Edits to an antibody Fv modelled against a protein adenylyltransferase

The target was a protein adenylyltransferase, or possibly one domain of it, and the site examined spanned helices and adjoining loops. All structures and outcomes described here were computed, and none was verified experimentally.

Target sequence: MPGLRHLLQEKREDILRIASRYGAGNVRVFGSVQRGEDTEGSDVDLLVDFEQGRSLLDQVGLIQDLEDLLGCRVDVITEAGLHWYIRDRVRKEAKAL

Starting Fv sequence: VH: QVQLQQSGAELAKPGASVNLSCKASGYTSPLLRFHWVKQRPGQGLEWIGYIFLYSGFTSYNQQFKDKATLTADKSSSTAYMQLSRLTYEDSSVYYCARSVYTISGDYYGMDVWGTGTTVTVSS VL: DVLMTQIPLSLPVSLGDQASISCRSSQNLLDSYRYNRLEWYLQKPGQSPKLLIYKASNRASGVPDRFSGSGSGTDFTLKISRVEAEDLGVYYCFQILKLPRTFGSGTKLEIK

Backbone model:
């Protein structure tokens, strides 16, 4: 079974288009998918920047539309939303989609 | 209680366009998606696409990408579908249906359907 | 696109019979939350489709318990334990794991 990294590259334009609809940019991948350690059931972890004035509904809607697109669990978070303990590690690890 | 009210029957000539509407009533949710489904006489169901009411995001079945255009009006909870460059193959009943995800990501399918709008393409 | 194959295309029954309808998908429909993204719809003559089953096995509100869904991955079954006249019509499976979402070809449940 191809890894989630290949799926993200195949769907890259769709992912960015969906993100844009929710005011989300600078889309980066982190977590097990970025490290090549993903397994069946792994989440797709995305780090994004939201435009000013966006709300929780934008984040929830983005997650839900990406889950519909990719057929797997998706987590979308901002740098400010990262737990302080892991923030620097995630920032260094995350790579642009 | 919860209803989807579809616009009335359309009669059009080949090459024309028609606009269909679907209004949700008795229901409020920011996470509402409207689906459109085609059914030719005596045939099965074909998923056309959906529009997410909150964001305006659309996804189309590739077969309908150049045929259907989905829009929505958040303030009236109304979805619209324009069918363009009509041919005899577009003569069908067109259903709208809604689905809702909860904020926690749970979902329950297309649980409310409109009664359909008949489009007839005739010379 | 995910291809959804239904068997049989027509299922003649007598009232009171058990009925069984099969749906096979070209791709695994189990999502990362371990839910099968498979739904069943019934369209009675002259009516809009109605949701019967979601997540492969959960009955929608108001659906009698004589309807049951089962299966996982690529193979799914809808069973009706005792067919009633109101159950006649066309049954469709529908996958929602991938875009575009796709219906099966339908199974017509009809009287012998």
């Amino acid at each position: 079974m191809p890894g989630l990294r290949h799926l993200l590259q195949e769907k890259r334009e769709d992912i960015l288009r969906i993100a844009s609809r929710y005011g989300a940019g600078n889309v980066r991948v982190f977590g097990s998918v970025q490290r090549g350690e993903d397994t069946e059931g792994s989440d797709v972890d995305l780090l994004v920047d939201f435009e000013q004035g966006r709300s929780l509904l934008d984040q929830v809607g983005l997650i839900q539309d990406l889950e519909d697109l990719l057929g797997c669990r998706v987590d979308v978070i901002t740098e400010a939303g990262l737990h302080w303990y892991i923030r620097d590690r995630v920032r260094k690890e995350a790579k642009a989609l | 209680q919860v209803q989807l009210q579809q616009s009335g029957a359309e009669l059009a000539k080949p090459g024309a366009s028609v606009n269909l509407s679907c209004k949700a009533s008795g229901y409020t949710s920011p996470l509402l998606r409207f689906h459109w489904v085609k059914q030719r006489p005596g045939q099965g169901l074909e998923w056309i696409g959906y529009i997410f009411l909150y964001s305006g995001f659309t996804s189309y079945n590739q077969q309908f990408k150049d045929k259907a255009t989905l829009t929505a009006d958040k303030s009236s909870s109304t979805a619209y579908m324009q069918l363009s460059r009509l041919t005899y193959e577009d003569s069908s009943v067109y259903y709208c249906a809604r689905s809702v995800y909860t904020i926690s990501g749970d979902y329950y399918g297309m649980d409310v359907w409109g009664t359909g709008t008949t489009v007839t393409v005739s010379s | 696109d995910v291809l959804m194959t239904q068997i049989p295309l027509s299922l003649p029954v007598s009232l009171g019979d058990q009925a069984s309808i099969s749906c096979r998908s070209s791709q695994n429909l189990l999502d990362s939350y371990r839910y099968n993204r498979l739904e069943w719809y019934l369209q009675k003559p002259g009516q809009s489709p109605k949701l019967l089953i979601y997540k492969a096995s959960n009955r929608a509100s108001g659906v009698p318990d004589r309807f049951s869904g089962s299966g996982s991955g690529t193979d799914f079954t809808l069973k009706i334990s005792r067919v009633e006249a109101e159950d006649l019509g066309v049954y469709y499976c529908f996958q929602i794991l991938k875009l575009p979402r796709t219906f099966g070809s339908g199974t017509k449940l009809e009287i012998k």

Numbering runs sequentially along each chain. Binder residues are marked VH or VL, and unmarked residues belong to the target. Each mutant was built on and compared with the incumbent, the best design up to that point. The first incumbent was the starting Fv, which the model could not place reliably on the target.

The first mutant changed VH Pro30 to Asp and VH Phe57 to Arg, neither of which had contacts that could be assigned. The edits were predicted to impair binding. The mutant also lacked a reliable pose, so no contact explained the decline.

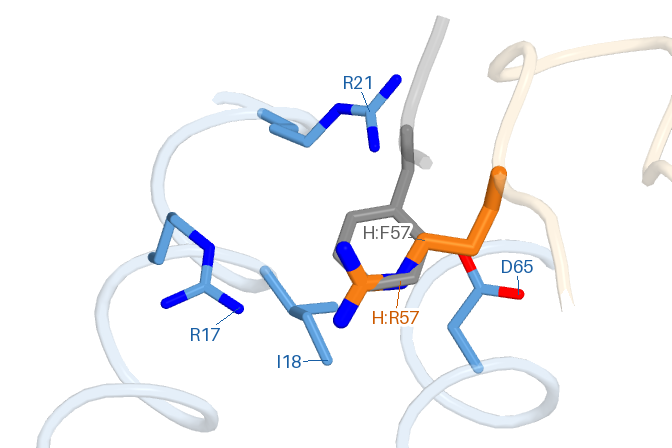
VH Phe57 to Arg with Ile18, Arg21 and Asp65, showing the old side chain in gray, the new in orange and target residues in blue. Only one of the repeated predictions is pictured each time, with dashes for its possible hydrogen bonds; the discussion ignores those that don't recur across predictions.

The second changed VH Leu31 to Asn, VH Ser55 to Val, VH Gly56 to Glu and VH Phe57 to Asp, again without known contacts. Predicted binding was weaker. Placement remained uncertain, leaving the cause unresolved.

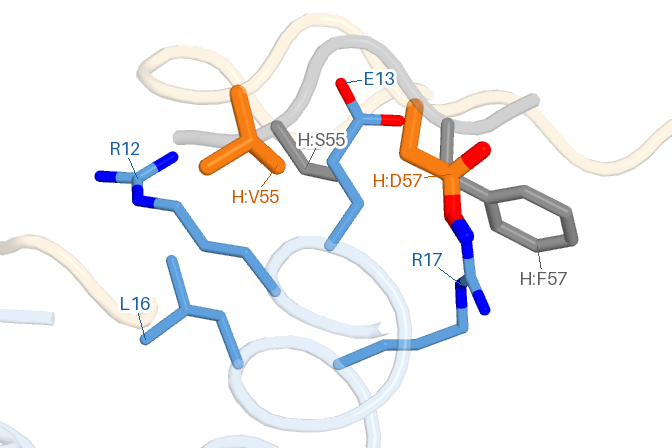
VH Ser55 to Val and VH Phe57 to Asp with Arg12, Glu13, Leu16 and Arg17, the old binder superposed on the new pose.

Next, VH Ile103 to Leu was paired with VL Asp31 to Phe, both at positions with no established partners. The modelled interface improved greatly, and this mutant became the incumbent. The Fv now adopted a defined pose, with VL Phe31 against Glu67, Gly71, Cys72 and Arg73, and VH Leu103 grazing Leu56, Leu57 and Val60. A ring can cover the backbone exposed around a glycine, whereas Asp might have been repelled by Glu67. The VL edit thus seemed the likelier contributor, although it was not isolated.

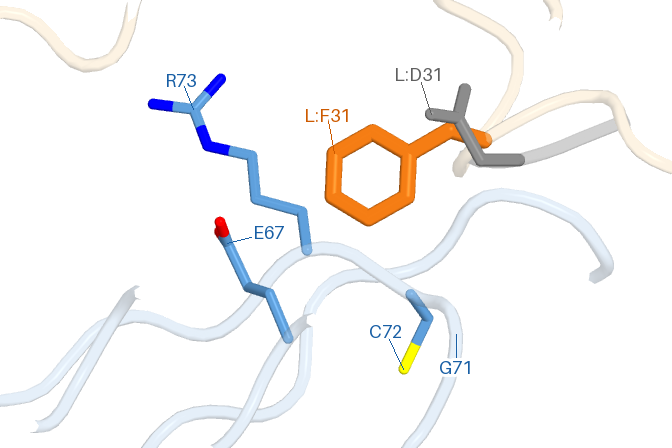
VL Asp31 to Phe with Glu67, Gly71, Cys72 and Arg73.

The fourth mutant combined VH Tyr50 to Asn, VH Tyr54 to Val, VH Ser55 to Ala and VL Arg37 to Tyr. VH Tyr50 had hydrogen-bonded to Asp65 and Asp68, VH Tyr54 had lain against Leu57 and bonded to Asp58, VH Ser55 had bonded to Arg21 and Tyr22, and VL Arg37 had formed a salt bridge with Asp68. Predicted binding was far weaker. No reliable pose remained, plausibly because so many polar contacts were disturbed together.

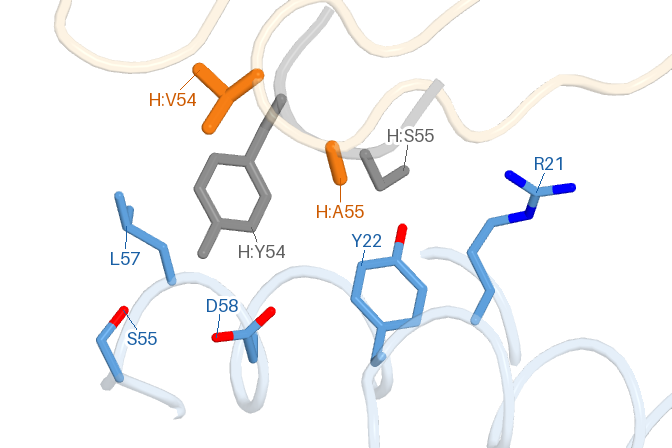
VH Tyr54 to Val and VH Ser55 to Ala with Arg21, Tyr22, Leu57 and Asp58, superposed on the incumbent's pose.

Another mutant changed VH Tyr50 to Arg, VH Tyr54 to Arg, VL Arg37 to Tyr and VL Ser32 to Arg. The first three had engaged Asp65, Asp68, Leu57 and Asp58, and VL Ser32 had hydrogen-bonded to the Arg73 backbone. The modelled interface deteriorated sharply. The Fv lost its defined placement, suggesting that added positive charge could not substitute for well-positioned side chains, even near acidic residues.

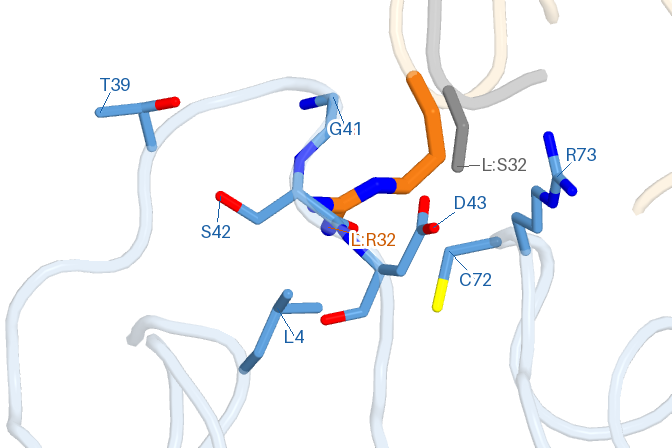
VL Ser32 to Arg with Gly41, Asp43, Cys72 and Arg73, superposed on the incumbent's pose.

VH Tyr54 to Thr, VH Leu103 to Lys and VL Leu97 to Ile followed. Both VH residues had touched Leu57, the second only lightly, and VL Leu97 had rested on Gly71. The modelled interaction became much weaker. VL Ile97 kept its contact, but neither new VH residue held one. Probably Thr was too short, and Lys too polar, for the hydrophobic surface around Leu57.

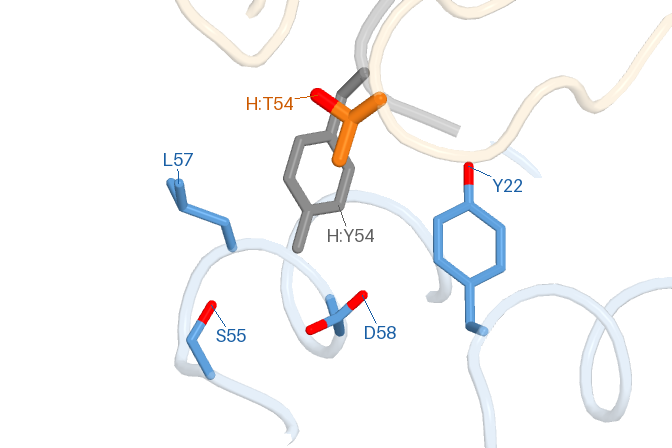
VH Tyr54 to Thr with Tyr22, Leu57 and Asp58.

The seventh mutant changed VL Tyr33 to Met and VL Leu99 to Tyr. The former had contacted Glu40 and Gly41, with a hydrogen bond to Glu40, and the latter had touched Asp68. Predicted binding was essentially unchanged, and the incumbent stayed. VL Met33 kept the packing without the bond, VL Tyr99 reached both Asp68 and Leu69, and VL Arg34 gained a bond to the Gly41 backbone. Small gains and losses may have cancelled.

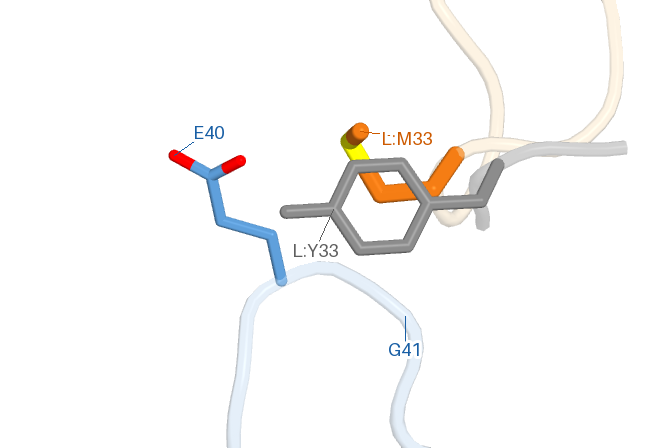
VL Tyr33 to Met with Glu40 and Gly41.

VH Arg33 to Ser, VH Tyr101 to Phe and VL Arg101 to Ser were then combined. VH Arg33 had bonded to Gln64 and paired with Asp65, VH Tyr101 had touched Gln64 and bonded to Asp68, and VL Arg101 had formed a salt bridge with Asp68. The edits were predicted to impair binding severely. The pose became uncertain, probably because two arginines no longer complemented the acidic helix face.

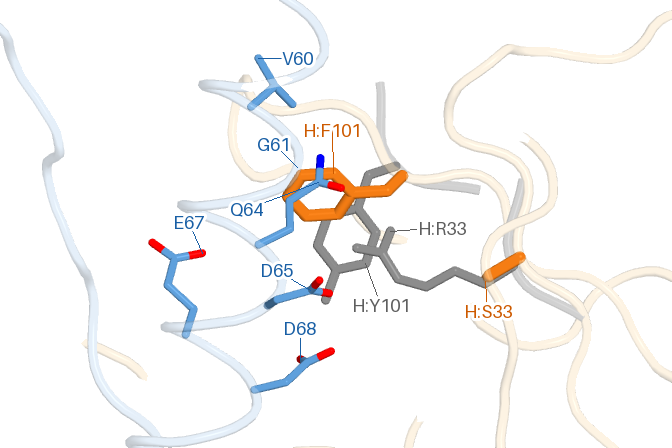
VH Tyr101 to Phe and VH Arg33 to Ser with Gln64, Asp65 and Asp68, superposed on the incumbent's pose.

The ninth mutant carried VH Ser55 to Tyr, VL Ser32 to His and VL Arg37 to Gly. The serines had bonded to Arg21 and Tyr22 and to the Arg73 backbone, respectively, and the arginine had paired with Asp68. A much weaker modelled interaction resulted. With no dependable pose, crowding at the serine positions and loss of the salt bridge both remained possible causes.

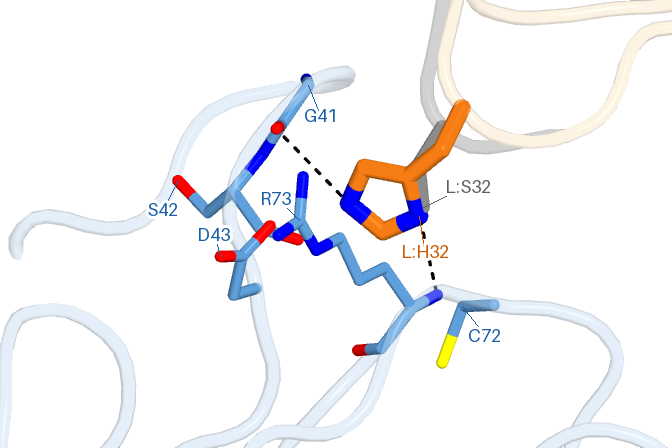
VL Ser32 to His with Gly41, Asp43, Cys72 and Arg73.

Next came VH Phe52 to Ile, VH Tyr101 to Ala and VH Leu103 to Tyr. The old residues had contacted, in turn, Tyr22 and Gly61, Gln64 and Asp68, and the surface around Leu57. The modelled interface deteriorated. VH Tyr103 packed against Leu57 and Val60, but VH Ile52 touched only Asp65 and VH Ala101 scarcely reached Gln64. VH Arg33 gained a salt bridge with Asp68 while losing its bond to Gln64. Removing two rings from the helix face may have outweighed adding one nearby.

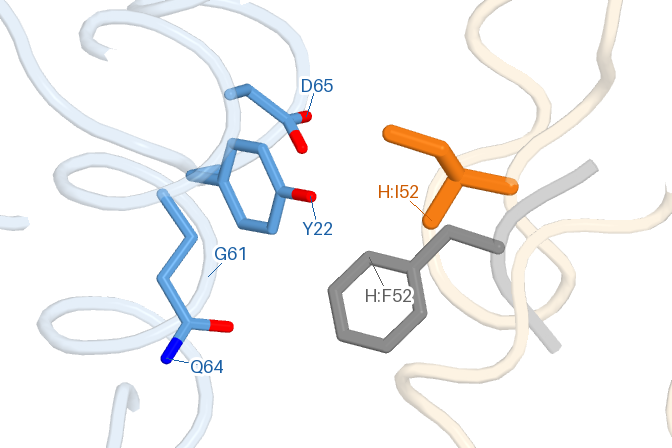
VH Phe52 to Ile with Tyr22, Gly61, Gln64 and Asp65.

The eleventh mutant changed VH Arg33 to Asn and VH Tyr54 to Asp, replacing partners of Gln64 and Asp65 and of Leu57 and Asp58, respectively. Predicted binding fell steeply. No pose could be trusted. Asn lacks the charge and reach of Arg, and a carboxylate near Asp58 would likely be repelled.

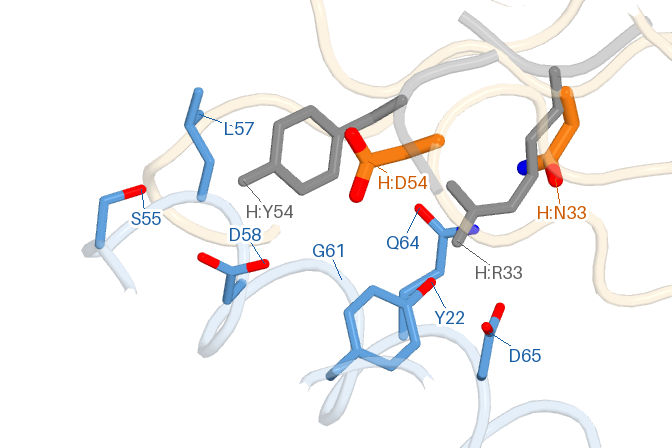
VH Tyr54 to Asp and VH Arg33 to Asn with Leu57, Asp58, Gln64 and Asp65.

VH Arg33 to Thr was then paired with VH Tyr50 to Glu. Both old residues had engaged Asp65, with additional bonds to Gln64 and Asp68, respectively. The modelled interaction weakened greatly. Placement was again unreliable, consistent with removing a positive charge and adding a negative one opposite two aspartates.

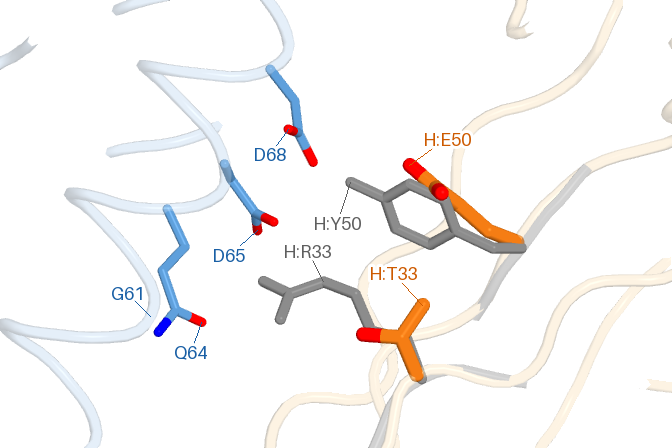
VH Arg33 to Thr and VH Tyr50 to Glu with Gln64, Asp65 and Asp68, superposed on the incumbent's pose.

The thirteenth mutant combined VH Tyr54 to Leu, VH Gly56 to Asp, VH Phe57 to Arg and VL Tyr33 to Phe. VH Tyr54 had contacted Leu57 and Asp58, VH Gly56 had grazed Arg21, VH Phe57 had lain against Ile18, Arg21 and Asp65, and VL Tyr33 against Glu40 and Gly41. The edits were predicted to improve binding, and all four were carried forward.

VH Arg57 retained the packing and added a salt bridge with Asp65, while VH Leu54 settled against Tyr22 and Leu57. VH Asp56 still only grazed Arg21, and VL Phe33 packed without the Glu40 bond. Asp68 gained a salt bridge from VH Arg33 but lost its bonds to VL Arg37 and VH Tyr101. Better charge pairing and hydrophobic fit were plausible reasons. VH Phe57 to Arg had also appeared in the first mutant, so any benefit may have required an established pose.

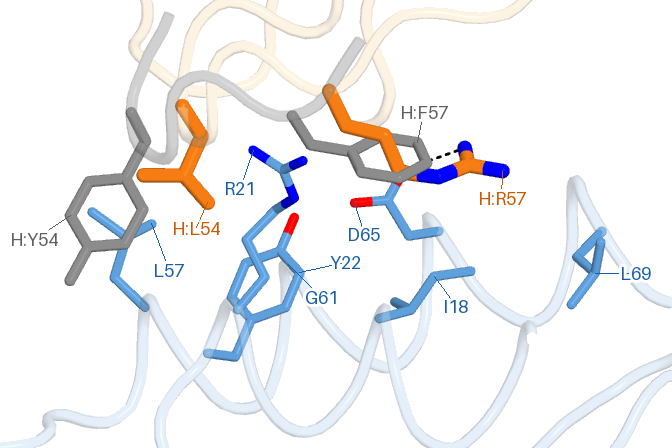
VH Phe57 to Arg and VH Tyr54 to Leu with Ile18, Arg21, Tyr22, Leu57 and Asp65.

VH Tyr101 to Phe, VH Leu103 to Phe and VL Ile96 to Ser came next. The VH residues had rested on Gln64 and Val60, respectively, and VL Ile96 had no persistent contact. Predicted binding was stronger, making this the incumbent. VH Phe103 spanned Leu57 and Val60, VH Phe101 stayed on Gln64, and VL Ser96 made no lasting contact. Nearby, VH Leu31 shifted from Leu57 toward Gln64, and VH Ser55 lost its bond to Tyr22. Fuller coverage of the hydrophobic patch may have helped, though no edit was tested alone.

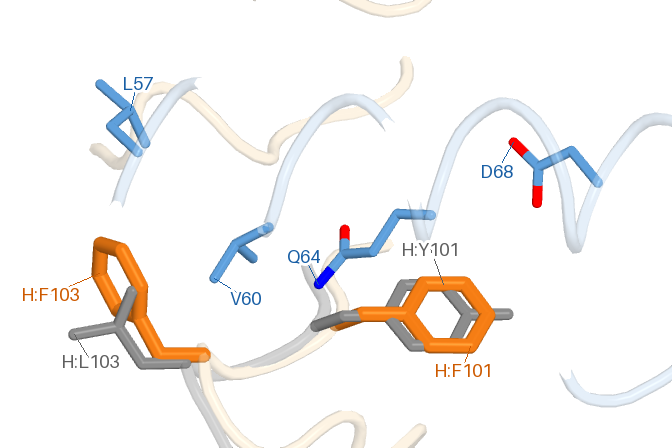
VH Leu103 to Phe and VH Tyr101 to Phe with Leu57, Val60, Gln64 and Asp68.

The fifteenth mutant changed VH Phe101 to Tyr, VL Phe31 to Asp, VL Leu99 to Pro and VL Arg101 to Tyr. VH Phe101 had touched Gln64, VL Phe31 had covered Glu67 and Gly71 through Arg73, VL Leu99 had brushed Asp68 and Leu69, and VL Arg101 had paired with Asp68. The modelled interface deteriorated drastically. The defined pose disappeared, perhaps because VL gave up both its aromatic anchor and a salt bridge.

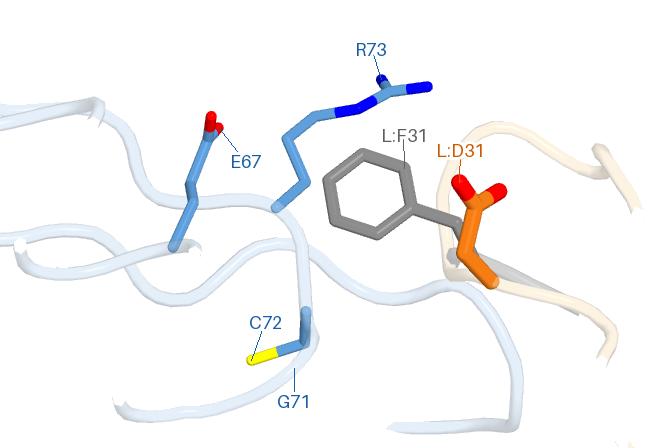
VL Phe31 to Asp with Glu67, Gly71, Cys72 and Arg73.

VH Phe101 to Tyr was next paired with VL Phe33 to Tyr, adding hydroxyls to rings that had rested on Gln64 and Gly41, respectively. The modelled interaction was about as strong as before, and neither edit was kept. VH Tyr101 bonded to Asp68, and VL Tyr33 to Thr39 and the Gly41 backbone. These bonds may merely have replaced bonds to water.

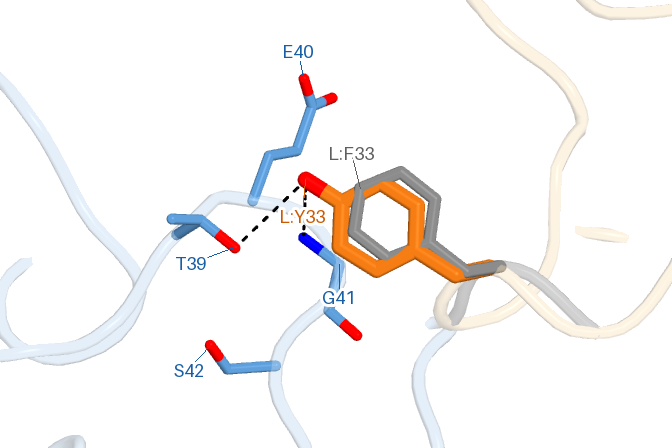
VL Phe33 to Tyr with Thr39, Glu40, Gly41 and Ser42.

Another mutant carried VH Phe52 to Ile, VH Asp56 to Glu, VH Phe101 to Ile and VL Leu99 to Glu. Both rings had touched Gln64, and VH Phe52 also Asp65, while VH Asp56 had grazed Arg21 and VL Leu99 had grazed Asp68 and Leu69. Predicted binding was weaker. VH Ile52 kept only Asp65, VH Ile101 stayed on Gln64 and added a backbone hydrogen bond, and both glutamates made marginal contact. Bonds from VH Arg33 to Gln64 and VH Tyr50 to Asp68 were lost, suggesting that the smaller side chains, or the acid near Asp68, unsettled the polar network.

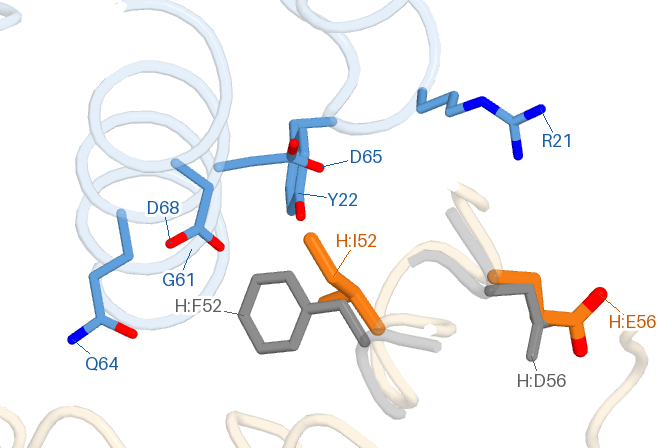
VH Phe52 to Ile and VH Asp56 to Glu with Arg21, Tyr22, Gln64 and Asp65.

The eighteenth mutant combined VH Arg33 to Lys, VH Arg57 to Phe, VH Phe101 to Tyr and VL Phe31 to Asp. VH Arg33 had bonded to Gln64 and Asp68, VH Arg57 had engaged Ile18 and Asp65, VH Phe101 had touched Gln64, and VL Phe31 had covered the surface around Gly71. These edits were predicted to impair binding greatly. No reliable pose survived. VH Phe57 and VH Tyr101 had been tolerated before, which cast suspicion on VL Asp31 and VH Lys33.

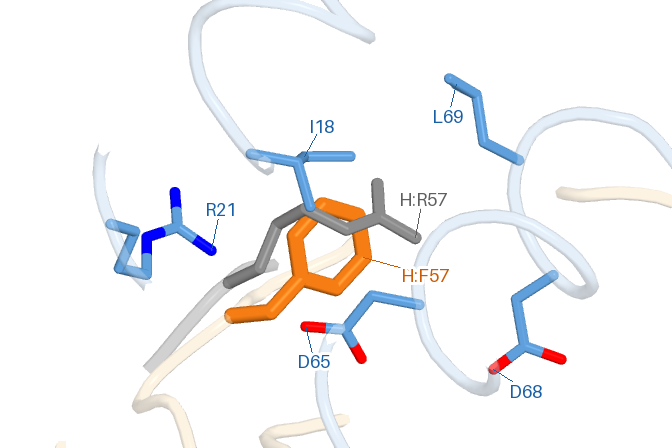
VH Arg57 to Phe with Ile18, Arg21, Asp65, Asp68 and Leu69.

The best design overall was the fourteenth mutant, with a confidently modelled interface and far stronger predicted binding than the starting Fv. It carried VH Leu54, Asp56, Arg57, Phe101 and Phe103, and VL Phe31, Phe33 and Ser96.

Final Fv sequence: VH: QVQLQQSGAELAKPGASVNLSCKASGYTSPLLRFHWVKQRPGQGLEWIGYIFLLSDRTSYNQQFKDKATLTADKSSSTAYMQLSRLTYEDSSVYYCARSVFTFSGDYYGMDVWGTGTTVTVSS VL: DVLMTQIPLSLPVSLGDQASISCRSSQNLLFSFRYNRLEWYLQKPGQSPKLLIYKASNRASGVPDRFSGSGSGTDFTLKISRVEAEDLGVYYCFQSLKLPRTFGSGTKLEIK

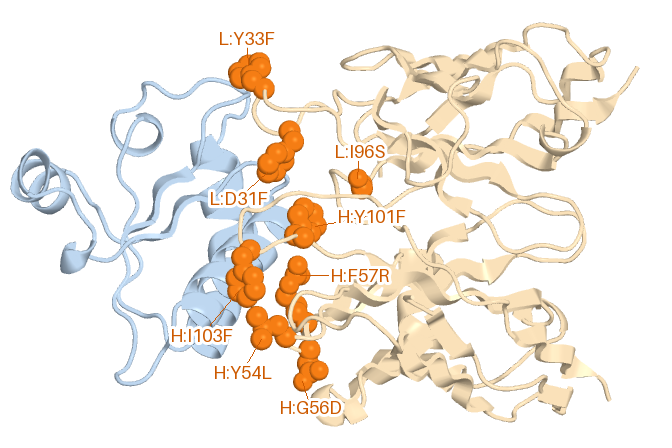
The final complex, with the target in pale blue, the binder in pale orange and side chains differing from the start as orange spheres.

The predictions favored positive charges and hydrogen-bond donors facing Gln64, Asp65 and Asp68, supplied by VH Arg33, VH Tyr50, VH Arg57 and VL Arg101, with VH Phe52 and a ring at VH position 101 packed alongside. On one flank they favored sizeable hydrophobic side chains, VH Leu54 and VH Phe103, against Tyr22, Leu57 and Val60. On the other they favored an aromatic residue at VL position 31, covering Glu67 and Gly71 through Arg73. Small hydrogen-bonding residues appeared to suit VH position 55 and VL position 32, whereas VL position 33 accepted Tyr, Phe or Met.

The predictions disfavored acids at VL position 31 or opposite the target's aspartates, short or charged residues at VH position 54, Ile in place of VH Phe52, and replacement of VH Arg33, VH Tyr50 or VL Arg101. Extra tyrosine hydroxyls brought no predicted gain. Because every mutant carried several edits, these preferences were inferred from combinations.